The target is a GFA family protein from Streptomyces: MSTASHQPGPGRPTQPGDAPATPGCTEEGPDLVTADKEPKARTGGCECGHIRYKVTGDPDDPHLCACRHETRISGGPAVLWVGFPKESLRWVGPGGEPTWYASWPTLHRGFCPRCGSQLVSVADGSDMIMVTAFSLDDRTGTDPVGFSFRDEAVPWMSIRLASDSSEPPVAAP

The starting design is a 65-residue minibinder: MSNAYEAYLKSIKNKEHREKFQRIVKKAPGRIGQLTSEDFRFYNEVLGLTEGEIMEAHRDYRKSQ

In silico complex, binder last:
């Protein structure tokens, strides 16, 4: 545990707390994001329980990504991401916010400093935050509808998406 | 209606690039996960859009449908 507190980085990502409380849309009150209906609430977090979050809303754009950067960070052949409104995410675990890593200046990834779980990806200029679908406690609605950088996926991994059902799969590169 | 898709579309001066942008957005409304490495290269290298700007454009197009 003693090494978790010295995680230097190129800088903290621009979070709602670091940026003005009014990201690109002008919010007039504290609860505007949830006023019209009761969006589904979900919890998630890292393997060890140190970093936990809540999100609300329907899962958006669940997709696999197999770019080299993604596979190197994760140690797997692809990662399943899903989006939720950035403003709906609350850090609720004993560790507070995850540790941040800048993939490049406009995109930061959050991971648990205790167990290494990758949890979120935050892109500057988007009102969505991406979470790793397998960090969710309830993955309902997160089956992938796409596979970004599929042409870079290893040829021995065979994935079938719902979008593939009317077309033959593209051969791996 | 003011949105990122319309703003970026207006800012693209090259006709072929503007048409390609339209085709990519229309094939994947709100769905950046359906984009290929060639699509991302076009966005990053030709149009100079970042990941968040790409996400915003695709989501705003879907909202306007």

The site combines acidic loops, hydrophobic side chains and accessible backbone. A binder loop lies along target residues 145–148, binder helix 3 meets target Phe149, and helix 4 reaches from target Leu107 past Met130 to Asp60. All structures and binding outcomes here are computed, not measured. Every swap is in the binder and is made on the running best, initially the starting design.

What happens to binding in the p.Glu51Tyr/p.Arg62Lys variant? In helix 4, Glu51 rests against target Leu107, and Arg62 forms a salt bridge with target Asp60.

Prediction: It likely drops sharply. No reliable bound arrangement emerges, and either the bulky ring or the altered basic group could be responsible.

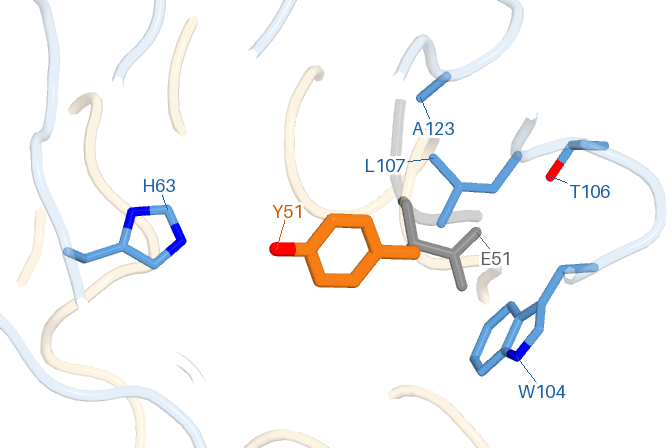
The p.Glu51Tyr swap, old side chain gray and new orange, with target residues including Trp104 and Leu107 in blue. These views use one predicted model apiece and draw its polar contacts as dashes; some don't hold up in repeat predictions, and the text doesn't count them.

Is p.Thr50Ile deleterious to binding? Thr50, in the loop before helix 4, touches target Thr106.

Prediction: Yes, severely. The binder cannot be placed with confidence; perhaps threonine's hydroxyl helps organise the start of the helix.

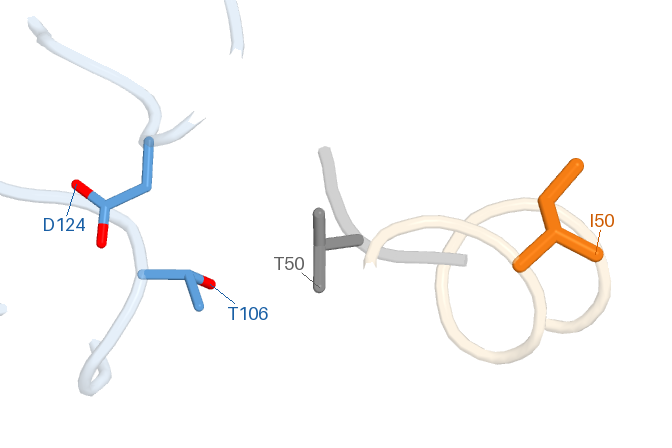
The p.Thr50Ile variant laid onto the earlier pose, with target Thr106 and Asp124.

How does p.Arg31Lys bind compared with the running best? Binder loop residue Arg31 lies against target Asp61 and Val145.

Prediction: It is expected to bind far more weakly, with no dependable pose. Lysine keeps the charge, so arginine's reach or flat guanidinium group may matter.

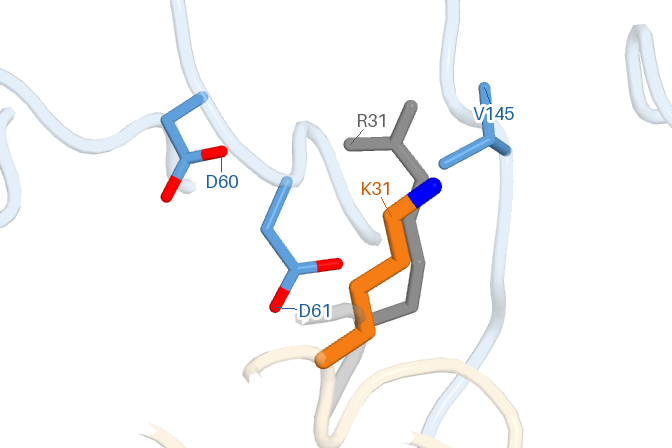
The p.Arg31Lys swap beside target Asp60, Asp61 and Val145.

How would you characterise the impact of p.Ile32Glu on the bound state? In the same loop, Ile32's backbone hydrogen-bonds to target Asp61.

Prediction: The bound state is greatly destabilised and its geometry uncertain. A carboxylate probably makes a poor substitute for a hydrophobic group beside an acidic loop.

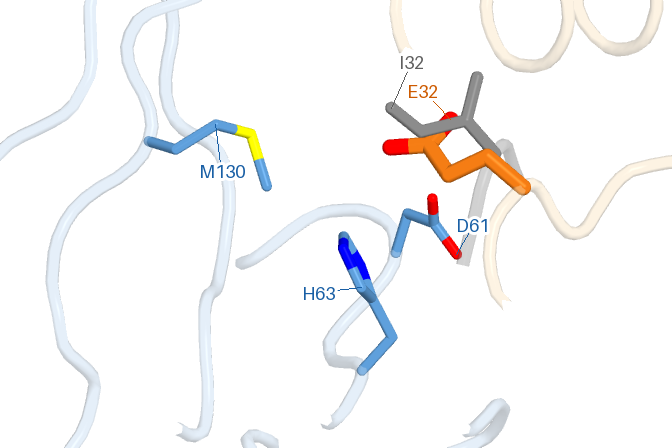
The p.Ile32Glu swap with target Asp61, His63 and Met130.

How does p.Ser37Glu/p.Arg59Tyr change binding? Ser37 in helix 3 touches target Phe149 and hydrogen-bonds to Asp151. Arg59 in helix 4 pairs with target Asp60 and Asp127 and contacts Met128.

Prediction: It erodes binding badly, leaving no convincing complex. Adding an acid near target Asp151 and removing a well-paired positive charge are both plausible causes.

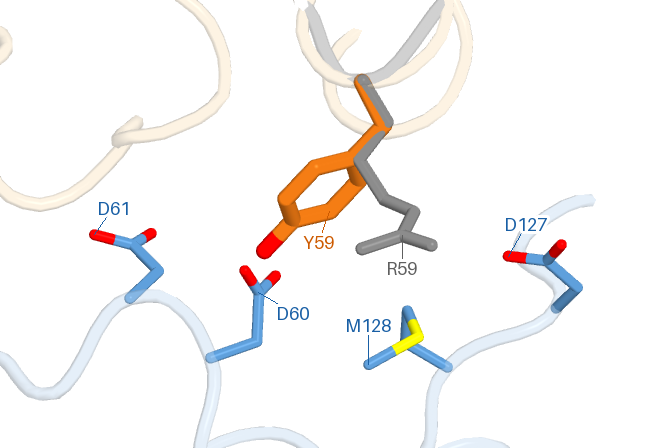
The p.Arg59Tyr swap laid onto the earlier pose, with target Asp60, Asp127 and Met128.

What happens to binding with p.Glu51Asp, which shortens the helix 4 acid lying against target Leu107?

Prediction: It likely goes up, and this variant becomes the running best. Asp51 keeps that contact while also touching and hydrogen-bonding to target Trp104. The shorter chain seems to position its carboxylate better, outweighing a lost salt bridge between binder Arg59 and target Asp127.

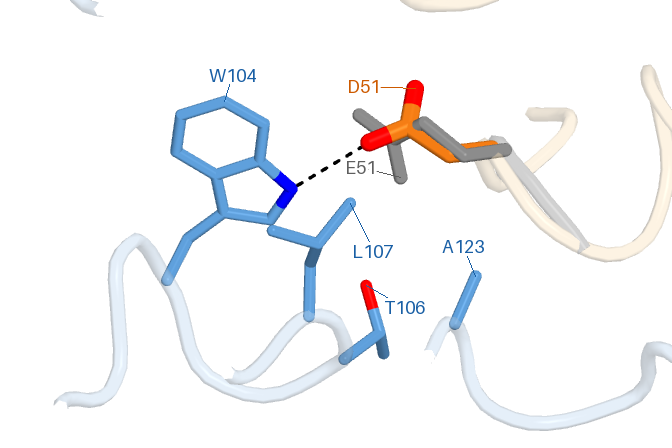
The p.Glu51Asp swap near target Trp104 and Leu107.

Is p.Pro29Lys/p.Gln34Asn deleterious? In the binder loop, Pro29 has no consistent target contact, while Gln34 hydrogen-bonds to target Ser163 and the backbone of Val145.

Prediction: No, it is advantageous, and both swaps join Asp51 in the running best. Lys29 finds no regular partner, and Asn34 only grazes target Val145 and Gly146. Elsewhere, binder Arg62 gains a salt bridge to target Asp61, and binder Thr50 settles against target Thr106. The binder may sit slightly differently, but neither swap can be credited alone.

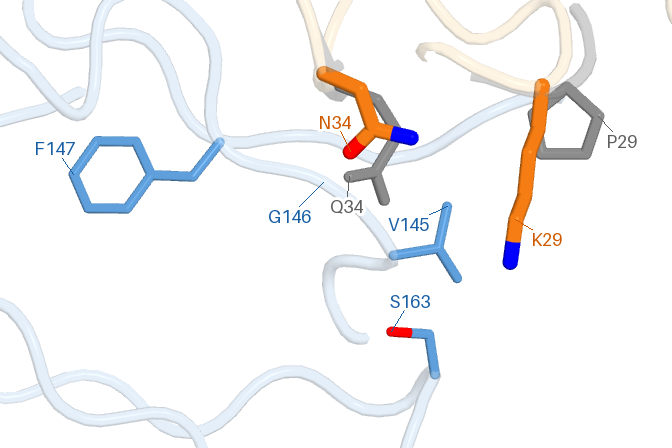
The p.Pro29Lys/p.Gln34Asn swaps with target Val145, Gly146 and Ser163.

How does p.Leu35Gln bind compared with the running best? Binder loop residue Leu35 shares a backbone-to-backbone hydrogen bond with target Phe149.

Prediction: Its modelled binding is weaker. Gln35 keeps that bond, so the target contacts do not explain the decline.

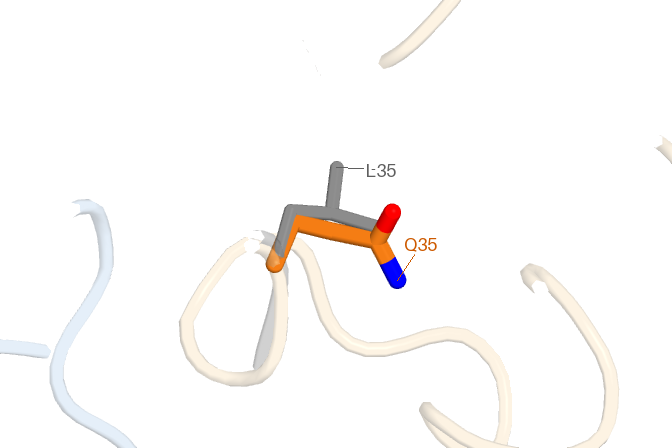
The p.Leu35Gln swap, with no target residue near enough to draw.

What is the impact of p.Ile32Asn/p.Leu35Lys on the bound state? In the binder loop, Ile32 now leans on target His63, and Leu35 pairs with target Phe149 through the backbone.

Prediction: It is strongly destabilised, with no trustworthy pose. Making both hydrophobic side chains polar may unsettle the loop.

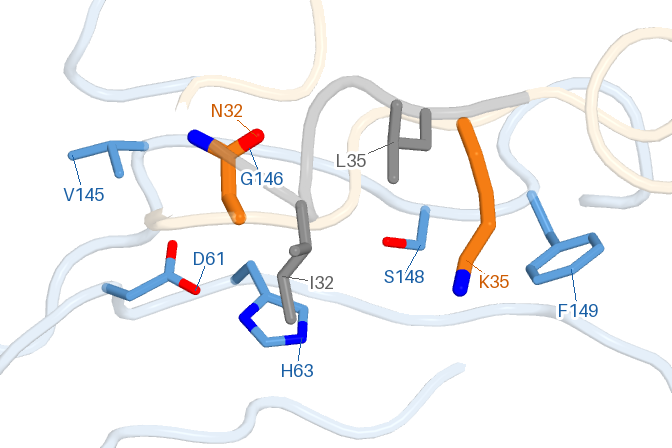
The p.Ile32Asn/p.Leu35Lys swaps with target Asp61, His63 and Phe149.

How does p.Phe40Tyr change binding? Phe40 in helix 3 sits against target Phe149.

Prediction: It leaves binding about as is. Tyr40 preserves the ring contact, and its hydroxyl apparently adds little. The running best keeps phenylalanine.

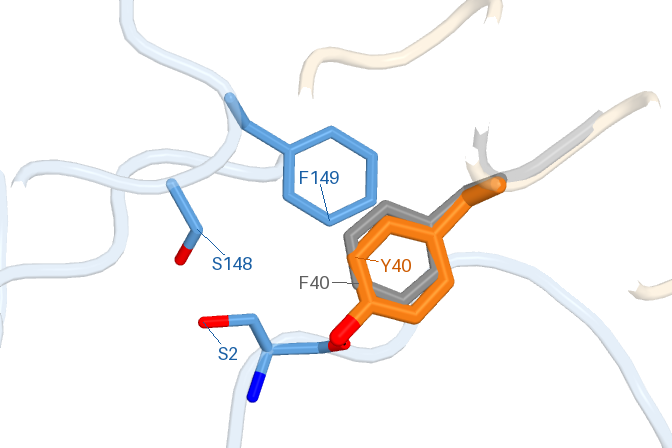
The p.Phe40Tyr swap beside target Ser148 and Phe149.

What happens to binding in p.Arg31Gln/p.Glu56Asp? Binder Arg31 touches target Val145 and now forms a salt bridge with Asp61. Glu56 in helix 4 hydrogen-bonds to target Ser126 and the backbone of Asp127, close to that residue's negative charge.

Prediction: It likely falls steeply. Gln31 keeps its packing without the salt bridge, Asp56 holds only target Ser126, and binder Arg62 loses target Asp61. Poorer charge pairing and shorter reach may both contribute.

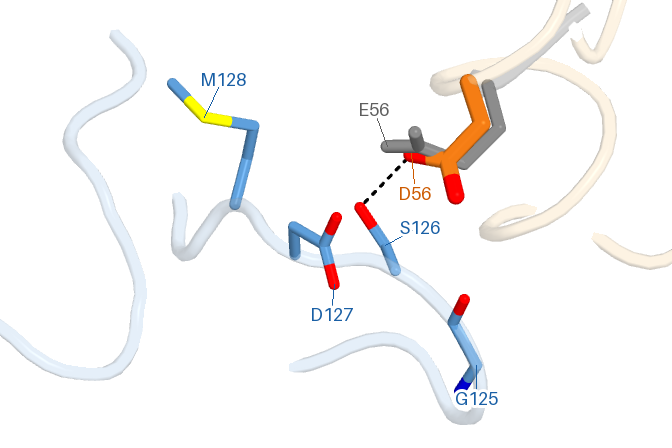
The p.Glu56Asp swap near target Ser126 and Asp127.

Is p.Glu56Lys deleterious? It reverses the charge of the helix 4 residue bonded to target Ser126 and the Asp127 backbone.

Prediction: Yes, it is deleterious. Lys56 merely brushes target Gly125, and binder Arg62 again loses target Asp61. Glutamate's hydrogen bonds seem worth more than relief from the neighbouring like charge.

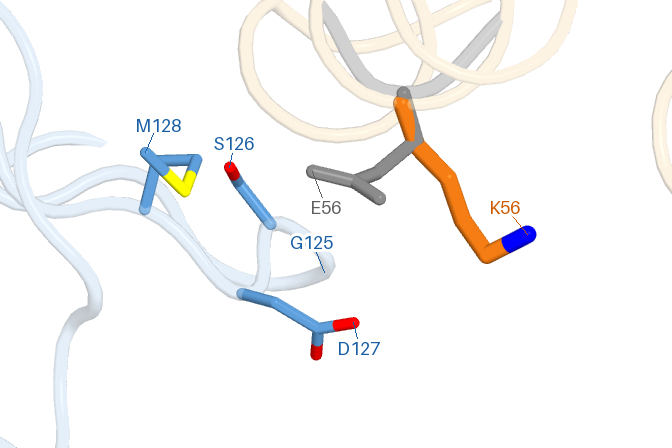
The p.Glu56Lys swap with target Gly125, Ser126 and Asp127.

How does p.Thr50Gln/p.Glu56Tyr bind compared with the running best? Binder Thr50 touches target Thr106, and binder Glu56 engages target Ser126 and Asp127.

Prediction: Its computed binding is much weaker. Yet Gln50 hydrogen-bonds to target Thr106, and Tyr56 covers target residues 125–127, keeping the backbone bond. Binder Arg59 trades packing against target Met128 for a salt bridge to Asp127. These contacts do not readily explain so large a loss.

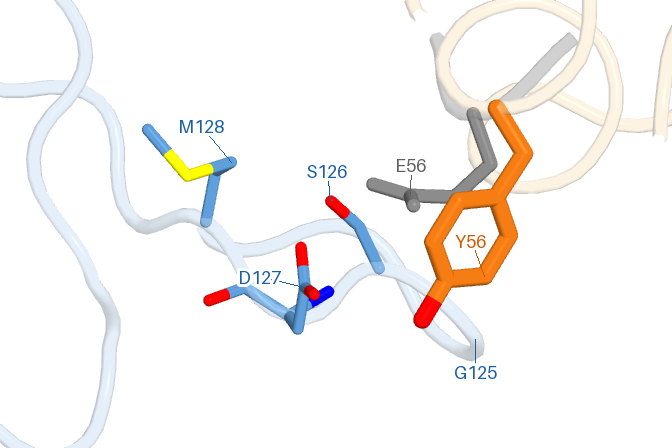
The p.Glu56Tyr swap with target residues Gly125 through Met128.

How does p.Asp51Asn/p.Gly52Leu affect the bound state? In helix 4, Asp51 bonds to target Trp104 and touches Leu107, while binder Gly52 skims target residues 123–126.

Prediction: It is heavily destabilised, and no clear pose is found. Leucine may not fit where glycine approaches the target, though the lost charge could also matter.

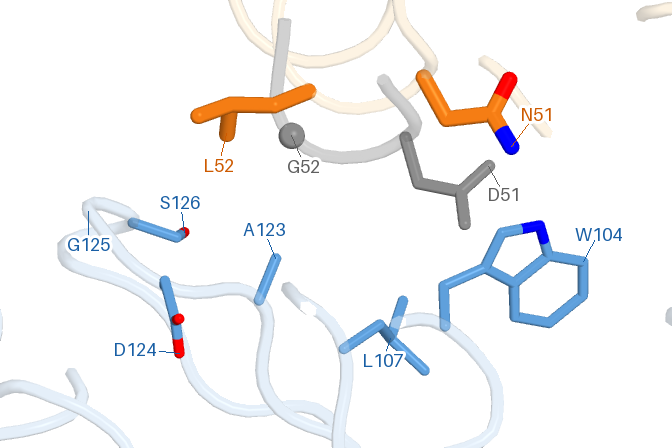
The p.Asp51Asn/p.Gly52Leu swaps with target Trp104, Leu107 and Ala123 through Ser126.

How does p.Leu35Tyr/p.Glu56Gln change binding? Binder Leu35 makes a backbone bond with target Phe149, and binder Glu56 bonds to target Ser126 and Asp127.

Prediction: It erodes binding greatly. Tyr35 touches target Phe149 but loses the backbone bond, and Gln56 keeps its bond to target Asp127 while only touching Ser126. Either missing hydrogen bond could contribute.

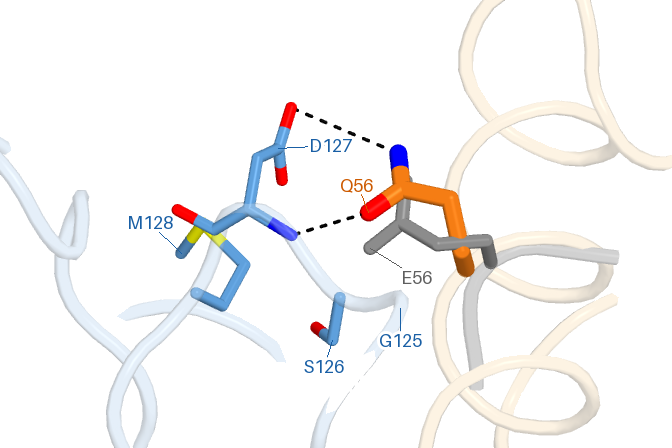
The p.Glu56Gln swap beside target Ser126 and Asp127.

What happens to binding in p.Ser37Gly/p.Asp51Leu? Binder Ser37 bonds to target Asp151 through side chain and backbone, and touches Phe149 and Glu152. Binder Asp51 engages target Trp104 and Leu107.

Prediction: It likely goes down. Gly37 loses the bonds to target Asp151, and Leu51 meets target Leu107 and Ala123 but leaves Trp104. The new packing probably cannot repay the lost polar contacts.

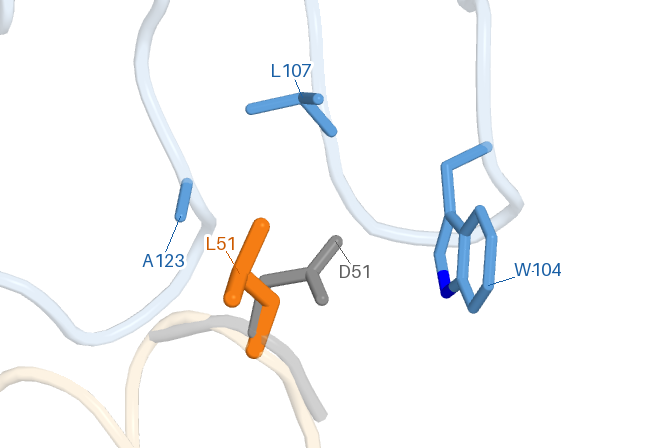
The p.Asp51Leu swap with target Trp104, Leu107 and Ala123.

The best design overall, predicted to bind far better than the start, carries p.Pro29Lys/p.Gln34Asn/p.Glu51Asp: MSNAYEAYLKSIKNKEHREKFQRIVKKAKGRIGNLTSEDFRFYNEVLGLTDGEIMEAHRDYRKSQ

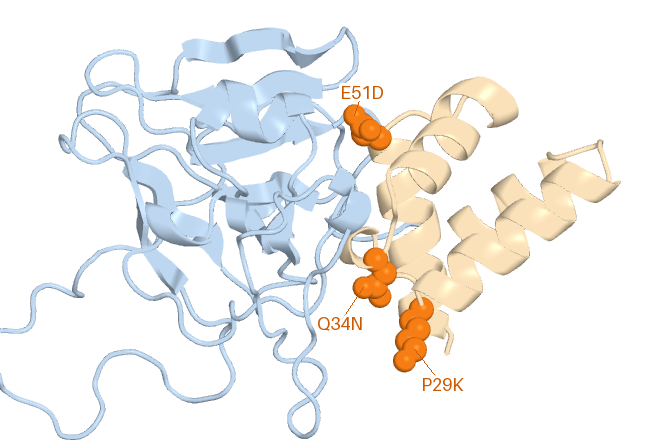
The final complex, target pale blue and binder pale orange, with side chains that differ from the start as orange spheres.

Against this target, the predictions favor a binder loop whose Gly33 and Leu35 pair with the backbone of target residues 147–149, with isoleucine at 32 and leucine kept at 35. They favor arginines at binder positions 31, 59 and 62 facing target Asp60 and Asp61. In helix 3, serine at 37 suits target Asp151, and either phenylalanine or tyrosine at 40 suits target Phe149.

Around helix 4, the preferred binder has threonine at 50, a short aspartate at 51 for target Trp104, methionine at 55 against target Met130, and glutamate at 56 for target Ser126 and the Asp127 backbone. The predictions discourage polar replacements at binder positions 32 and 35, lysine at 31 or 56, isoleucine at 50 and, more tentatively, bulk at 52. The preferences at 37, 52, 59 and 62 rest on contacts and paired swaps, and that at 55 on contacts alone.